The target was a DUF7426 family protein from Brachybacterium massiliense, possibly a single domain of it.

Target sequence: MKDLSAFAADTLDINLGRGRKVSIDPPSAADGAKLAALVTLGAAVATNDVNDGVNAIAQNLLKDLDTEGLHRLAVGDAYDTMLEQGWPGKDVETVCTYATYYWTFGEDTADQILESREKGPRGKLRRRGRN

Starting minibinder sequence: MSREERRAVRRAMREIRRLLREAEKRGDPGEVFIAEMGLDLLSFYAKNGEFPPPYALGSNPEKLELYLKRIRLLREARR

The predicted pose of the binder on its target:
């Protein structure tokens, strides 16, 4: 029997300090596919390569998605855990953003993107501590 | 990354920031989400000279194939 346990998807464990820890299960195949589609849309925006066909598919995917729906794609039931424990909205957003990139690109990319948001001019909202 | 390419990337970032402001005014979280992702990916490209490679996109091979197809298109478009 082939043992592939070392290659199985593990939980994403996040520690924000101050007793704020959360464990995030890998997304289902269906939710992972939606995350991948969202990333594809972001990439199309990044290269100014949005056409009517791609945009129509994207809008159908994003139709009726609110902030909670987008967060739940990346963190699943951990979203409820964070809300029940009263996490600040900024911390929930940070975790959901990181998880999105973690599941789609892996840890190294997710780390770099989050760090770029913190240090760059685009991080103006984070410097204020509010949205 | 060439100087010409870097300048084109900076111009594209300014365009996406404009789109983000418009999406925020409309109050559309999906548009905001996508615009922010676009800016993140373009920033990654500016820093590293390439877009991030796909990694664990879940277990849906159809969506992984779609993602890889879009990444190839994006790499072609930067030329």
């Amino acid at each position: 029997m082939k043992d592939l346990s070392a290659f199985a998807a593990d939980t994403l464990d996040i520690n924000l300090g101050r007793g704020r820890k959360v464990s995030i299960d890998p997304p289902s195949a269906a939710d992972g596919a939606k995350l991948a589609a969202l990333v594809t849309l972001g990439a199309a925006v990044a290269t100014n390569d949005v056409n009517d066909g791609v945009n129509a598919i994207a809008q159908n995917l994003l139709k009726d998605l609110d902030t909670e729906g987008l967060h739940r794609l990346a963190v699943g039931d951990a979203y409820d855990t964070m809300l029940e424990q009263g996490w600040p909205g900024k911390d929930v957003e940070t975790v959901c953003t990181y998880a999105t990139y973690y599941w789609t690109f892996g840890e190294d990319t997710a780390d770099q993107i989050l760090e770029s948001r913190e240090k760059g001019p685009r991080g103006k909202l984070r410097r204020r501590g509010r949205n | 990354m060439s100087r010409e390419e870097r300048r084109a990337v900076r111009r594209a970032m300014r365009e996406i920031r404009r789109l983000l402001r418009e999406a925020e005014k409309r109050g559309d979280p999906g548009e905001v989400f996508i615009a922010e992702m676009g800016l993140d990916l373009l920033s990654f490209y500016a820093k590293n000279g390439e877009f991030p490679p796909p990694y664990a996109l879940g277990s849906n091979p159809e969506k992984l194939e779609l993602y890889l197809k879009r990444i190839r298109l994006l790499r072609e478009a930067r030329r």

All structures and changes in binding described here were predicted by computation, and none was confirmed by measurement.

The first candidate changed the binder's Leu41 to Pro, a replacement predicted to be deleterious. Leu41, in helix 2, had rested against the target's Ala43 and Phe105; with proline, the binder could not be placed reliably on the target. Proline lacks the backbone NH needed for helical hydrogen bonding, so it probably distorted the helix as well as removing leucine's nonpolar surface. The starting design remained the baseline.

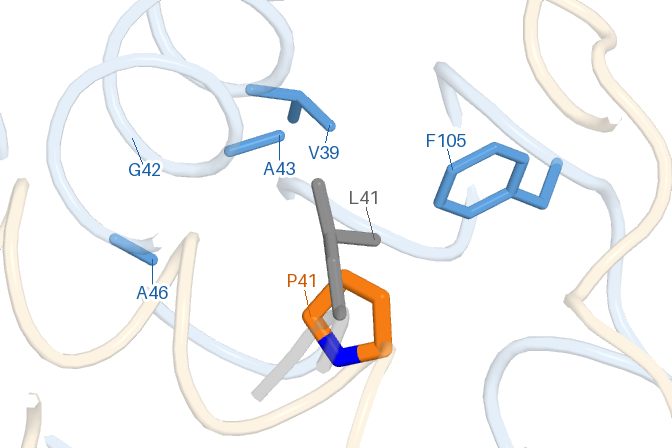
Leu41 to Pro near the target's Ala43 and Phe105, with the old side chain in gray, the new one in orange and target residues in blue. In every panel, a dashed line is a polar contact in that particular model; a bond that most other predictions lack is treated as absent in the text.

Changing Ser43 to Arg, also in helix 2, was predicted to be neutral and was not adopted. The serine had made no consistent contact with the target, and the much longer arginine only grazed the target's Ser116. Its positive charge apparently found no steady partner.

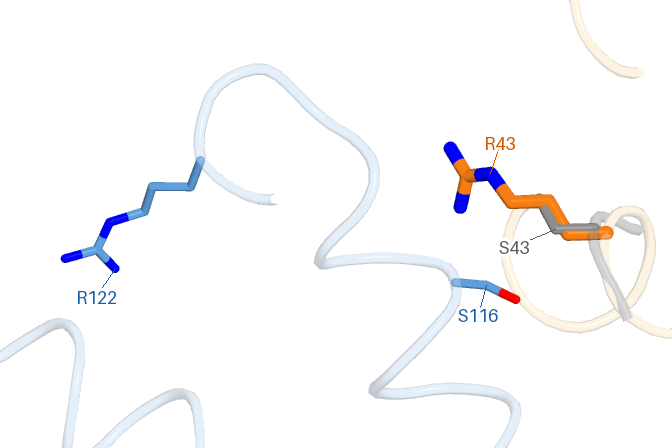
Ser43 to Arg, with the target's Ser116 and Arg122.

With Asn60 to Ser, in the loop between the binder's helices 2 and 3, predicted binding was essentially unchanged. Asparagine had lain against the target's Ala33, whereas the shorter serine kept no lasting contact. That small contact seemed dispensable, and the baseline stood.

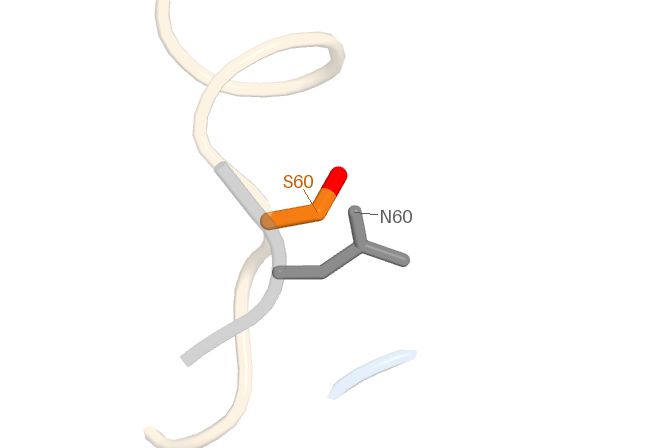
Asn60 to Ser, with the old binder superimposed on the new pose and no target residue near enough to be drawn.

A candidate carrying Pro54 to Lys, in the same loop, ranked level with the baseline and was set aside. Both side chains merely brushed the target's Thr104 and Phe105. Nearby, the binder's Leu57 gained a backbone hydrogen bond to the target's Trp103, while its Tyr55 lost contact with the target's Gly106. The loop appeared able to trade one contact for another without net benefit.

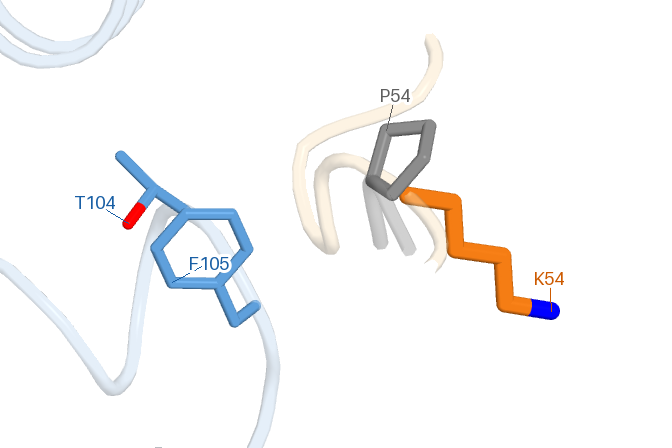
Pro54 to Lys, beside the target's Thr104 and Phe105.

Asn60 to Phe was predicted to be neutral. The ring met the target's Ala36 and Thr104 instead of Ala33, and the binder shifted on the target, with its Ala56 taking over from Tyr55 against the target's Phe105. Since neither a small polar residue nor a large aromatic one made an appreciable difference, position 60 probably contributed little. Asparagine was retained.

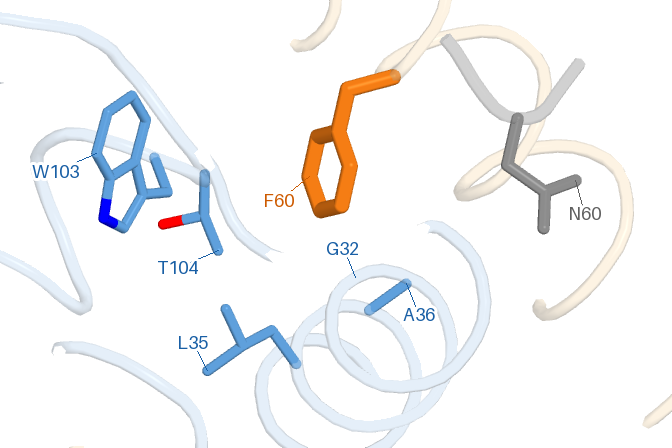
Asn60 to Phe near the target's Ala36, Trp103 and Thr104, with the old binder superimposed on the new pose.

Replacing Leu39 with Met in helix 2 brought neither a predicted gain nor a loss. Neither residue engaged the target consistently, so this exchange of similar nonpolar side chains left the contacts as they were. It was not carried forward.

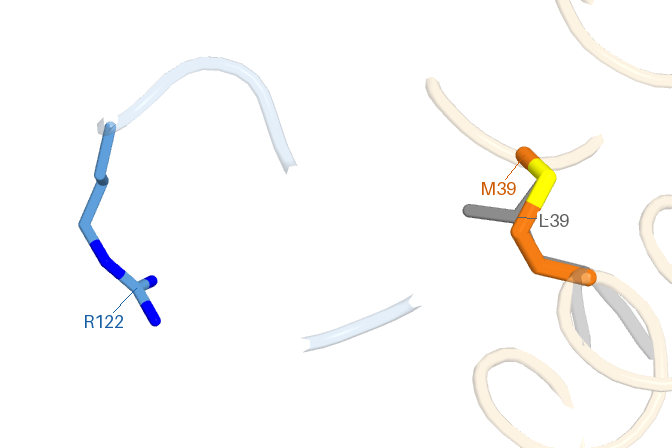
Leu39 to Met, with the target's Arg122.

The loop replacement Gly58 to Thr left the ranking much the same. Glycine had no stable contact, and threonine just reached the target's Ala36; in helix 3, the binder's Arg70 also came to lie against the target's Ala44. The loop evidently had room for a branched side chain here but drew no clear advantage from it, and glycine stayed.

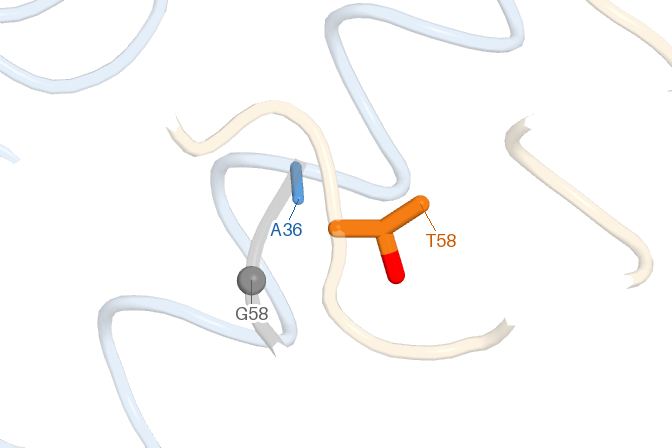
Gly58 to Thr beside the target's Ala36, with the old binder superimposed on the new pose.

Shortening Leu74 to Ala in helix 3 was predicted to be neutral. Leucine's contact with the target's Thr47 disappeared, while at the target's Ala46 the binder's Phe51 took the place of Leu42. That so much side chain could be removed suggested a minor role for Leu74 in the interface. The baseline was unchanged.

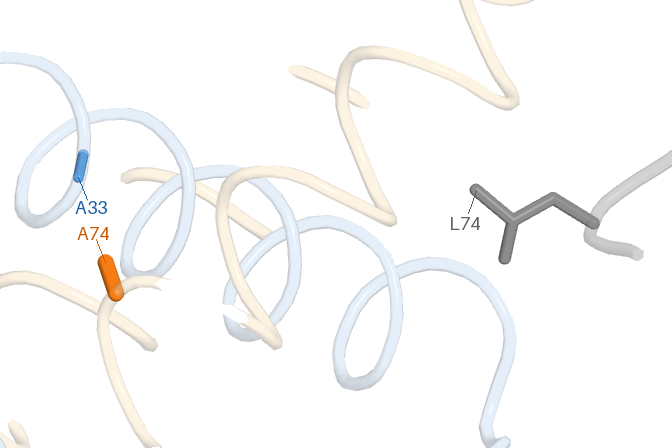
Leu74 to Ala, with the target's Ala33.

The candidate with Met37 to Leu was expected to be a weaker binder and was dropped. From helix 2, methionine had fitted against the target's Val39, Gly42 and Tyr101. No dependable pose emerged for the leucine variant, so its contacts could not be compared. Both residues are hydrophobic, which pointed to shape as the likely cause: a slender, flexible methionine can enter spaces that a branched leucine cannot.

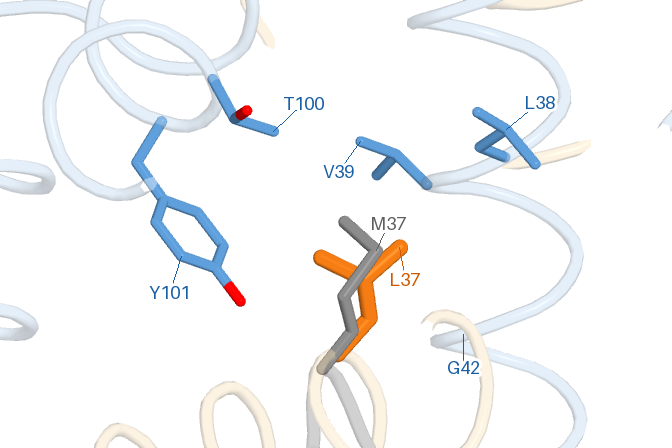
Met37 to Leu, near the target's Val39, Gly42 and Tyr101.

For Leu41 to Ile, predicted binding was about the same. Isoleucine preserved the contacts with the target's Ala43 and Phe105 and extended them to Gly42 and Ala46, although the binder's Leu74 parted from the target's Thr47. Taken with the proline result, this suggested that position 41 needed a nonpolar residue compatible with a helix but was tolerant about its branching. Leucine remained in the baseline.

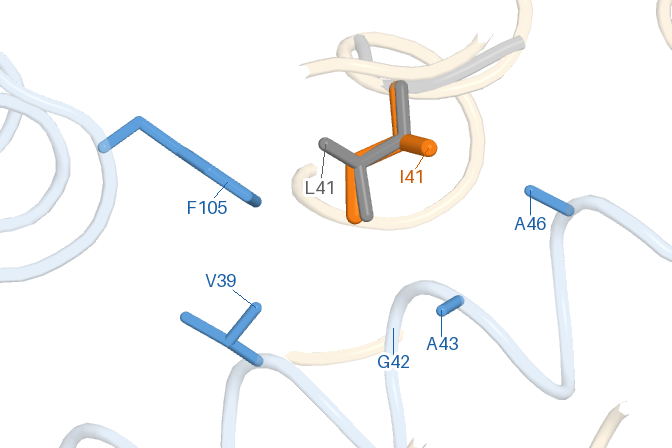
Leu41 to Ile, among the target's Gly42, Ala43, Ala46 and Phe105.

Glu15 to Arg, in helix 1, gave a predicted gain and became the new baseline. Glutamate had made no steady contact, whereas arginine reached the target's Asn48. Its length and hydrogen-bond donors plausibly suited this polar loop. Reversing the charge may also have helped, since the next target residue is the acidic Asp49, though no salt bridge from Arg15 was seen.

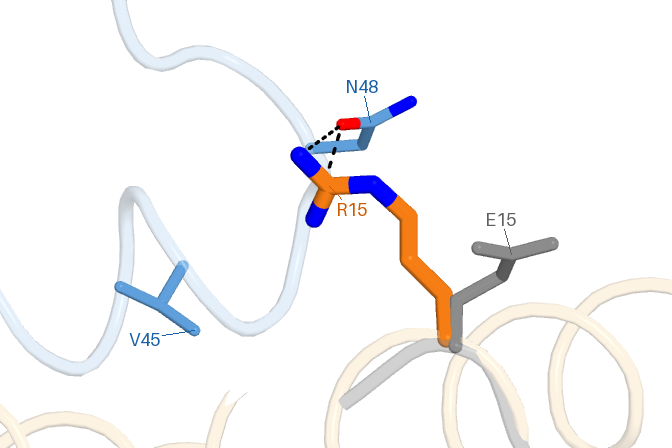
Glu15 to Arg, with the target's Val45 and Asn48.

Predicted binding was weaker when Asp40, in helix 2, was changed to Gln. Aspartate had accepted a hydrogen bond from the target's Tyr101 and formed a salt bridge with its Arg117. Glutamine still touched both residues, along with the target's Ile113, but made neither bond. Occupying the site was apparently no substitute for a well-placed negative charge, and aspartate was kept.

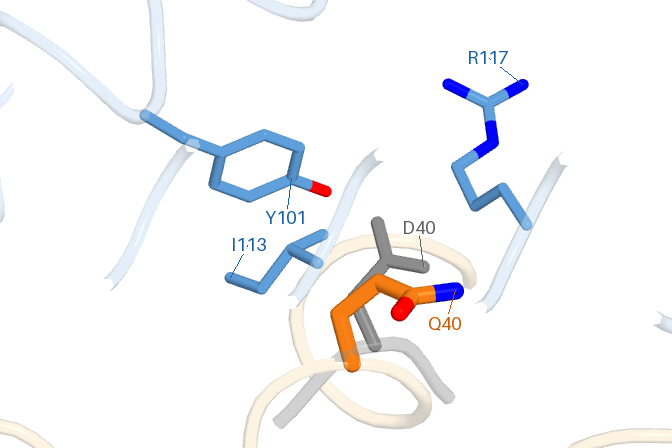
Asp40 to Gln, facing the target's Tyr101, Ile113 and Arg117.

Enlarging Leu66 to Phe in helix 3 was predicted to be neutral. Phenylalanine maintained leucine's contact with the target's Thr40 and added one with Val54. The extra nonpolar surface seemed to count for little at this position, and the baseline with Arg15 stood.

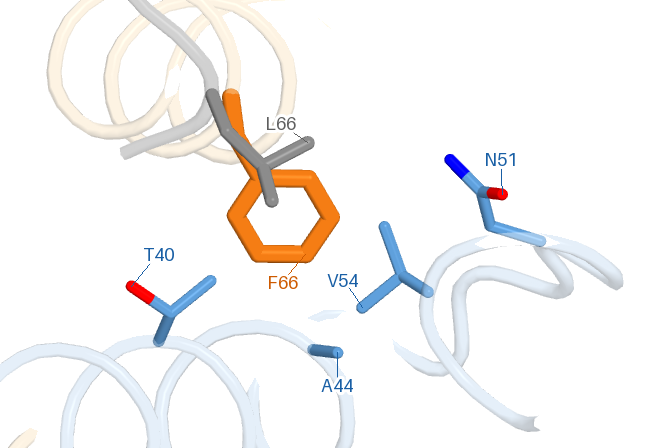
Leu66 to Phe, near the target's Thr40 and Val54.

Gly38 to Ala, in helix 2, was predicted to be strongly beneficial. Glycine had only skimmed the target's Gly42 and Ala46, while the new methyl group nestled against Val45 and Ala46. The binder's Ile34 moved from the target's Val45 to Gly42, its Leu41 also met Gly42, and its Arg15 gained a hydrogen bond to the backbone of the target's Ala46.

Alanine probably filled a small gap between the two helices, and its greater preference for helical structure may have steadied the binder as well. This candidate, carrying both Arg15 and Ala38, became the baseline.

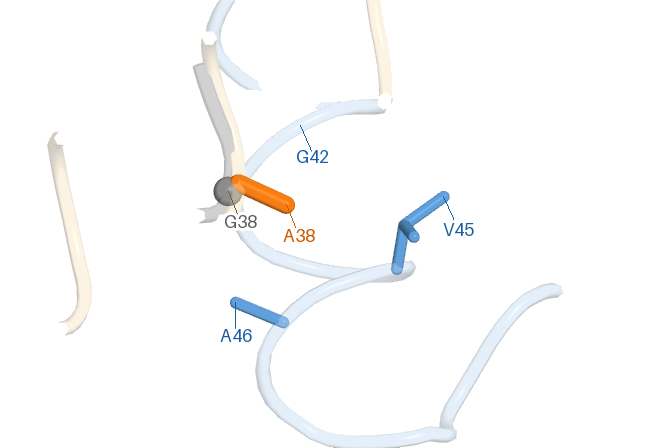
Gly38 to Ala, against the target's Gly42, Val45 and Ala46.

Phe33 to Ser, in helix 2, produced a large predicted loss. The aromatic ring had covered the target's Leu38 and Leu70, but serine made only glancing contact with Leu70. The binder's Met37 picked up the target's Leu38, while its Ile34 and Leu41 drew away from the target's Gly42. A small polar group was presumably a poor cover for this hydrophobic patch, and the replacement was discarded.

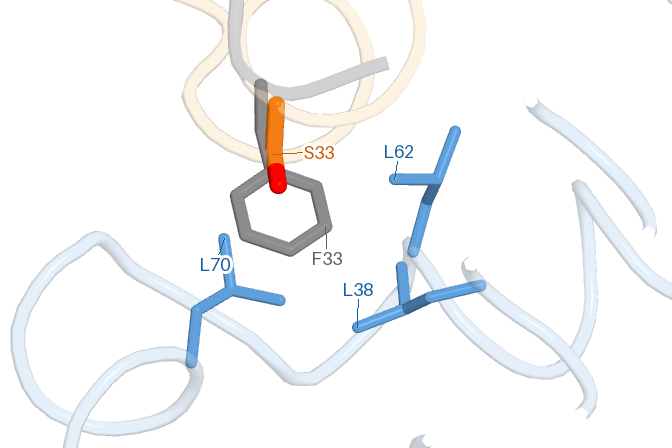
Phe33 to Ser, with the target's Leu38, Leu62 and Leu70.

The candidate with Ala56 to Met, in the loop, ranked alongside the baseline. Alanine had lightly touched the target's Trp103 and Thr104. Methionine lay more fully against Thr104 and formed a backbone hydrogen bond with it, but the neighboring binder residue Tyr55 lost the target's Gly106. These changes may have offset each other, and alanine stayed.

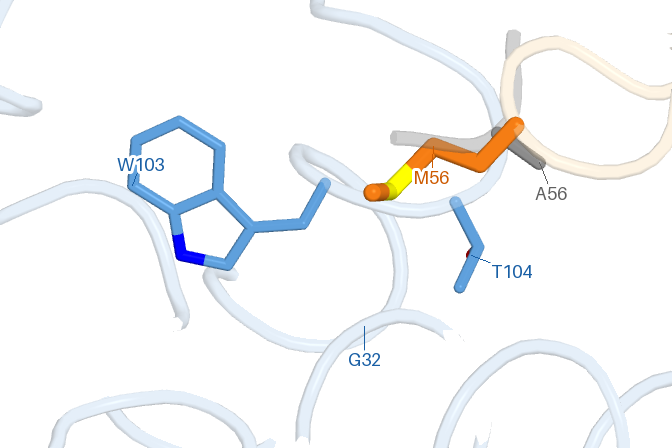
Ala56 to Met, beside the target's Trp103 and Thr104.

With Asp40 to Phe, the design was expected to be a much weaker binder. The ring contacted the target's Tyr101, Thr109 and Ile113, but the hydrogen bond to Tyr101 and the salt bridge to Arg117 were gone. A new salt bridge between the binder's Lys47 and the target's Glu115 did not compensate.

As with glutamine, loss of the carboxylate was the likely cause. The bulky ring may have added to the cost by displacing helix 2, whose Ile34 and Leu41 no longer met the target's Gly42. Asp40 was retained.

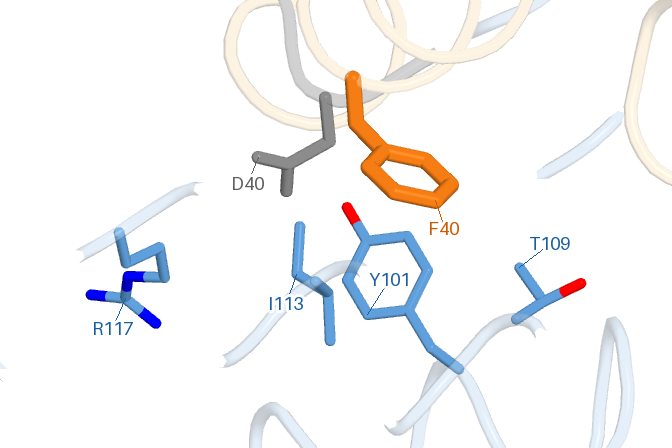
Asp40 to Phe, among the target's Tyr101, Thr109, Ile113 and Arg117.

Phe33 to Ala was predicted to be deleterious and was not adopted. Like serine, alanine lost the target's Leu38 and scarcely reached Leu70, and the binder's Ile34 and Leu41 again left the target's Gly42. The predicted penalty was smaller than for serine, perhaps because alanine is nonpolar and better suited to a helix. Together, the two variants implied that this patch called for a large hydrophobic side chain.

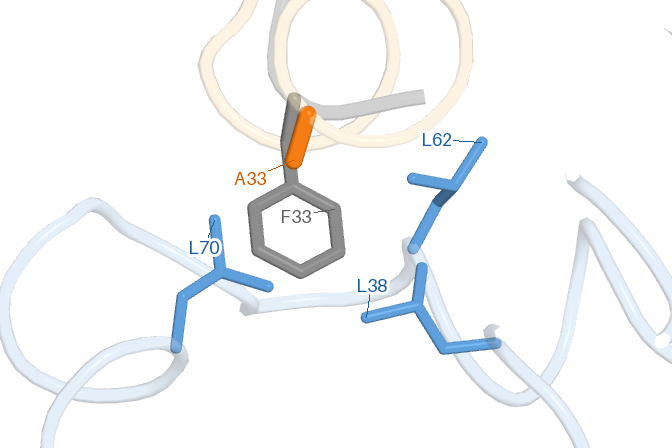
Phe33 to Ala, with the target's Leu38, Leu62 and Leu70.

The best design overall combined Glu15 to Arg with Gly38 to Ala. It ranked far higher than the starting design, and its interface was predicted with confidence.

Final minibinder sequence: MSREERRAVRRAMRRIRRLLREAEKRGDPGEVFIAEMALDLLSFYAKNGEFPPPYALGSNPEKLELYLKRIRLLREARR

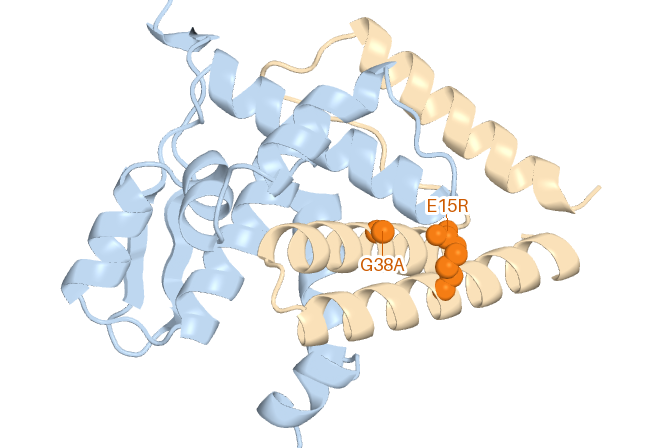
The final complex, with the target in pale blue, the binder in pale orange and the side chains that differ from the start, Arg15 and Ala38, as orange spheres.

The predictions favored an interface carried by the binder's helix 2, with side chains matched closely to the target's surface. Position 33 needed a large hydrophobic group, phenylalanine, over the target's Leu38 and Leu70. Position 37 preferred methionine against the target's Val39, Gly42 and Tyr101, position 38 a compact alanine against Val45 and Ala46, and position 41 leucine or isoleucine against Ala43 and Phe105.

Two polar residues complemented this nonpolar core in the models. Aspartate at binder position 40 paired with the target's Tyr101 and Arg117. Arginine at position 15 reached the target's Asn48 and, in the final design, hydrogen-bonded to the backbone of its Val45 and Ala46.

The predictions argued against a small residue at binder position 33, leucine at 37, glycine at 38, proline at 41 and loss of the negative charge at 40. The replacements tried at positions 39 and 43, in the loop and in helix 3 were all about neutral, even when they added contacts. Predicted binding depended chiefly on close packing along helix 2 and on giving the target's polar groups suitable partners.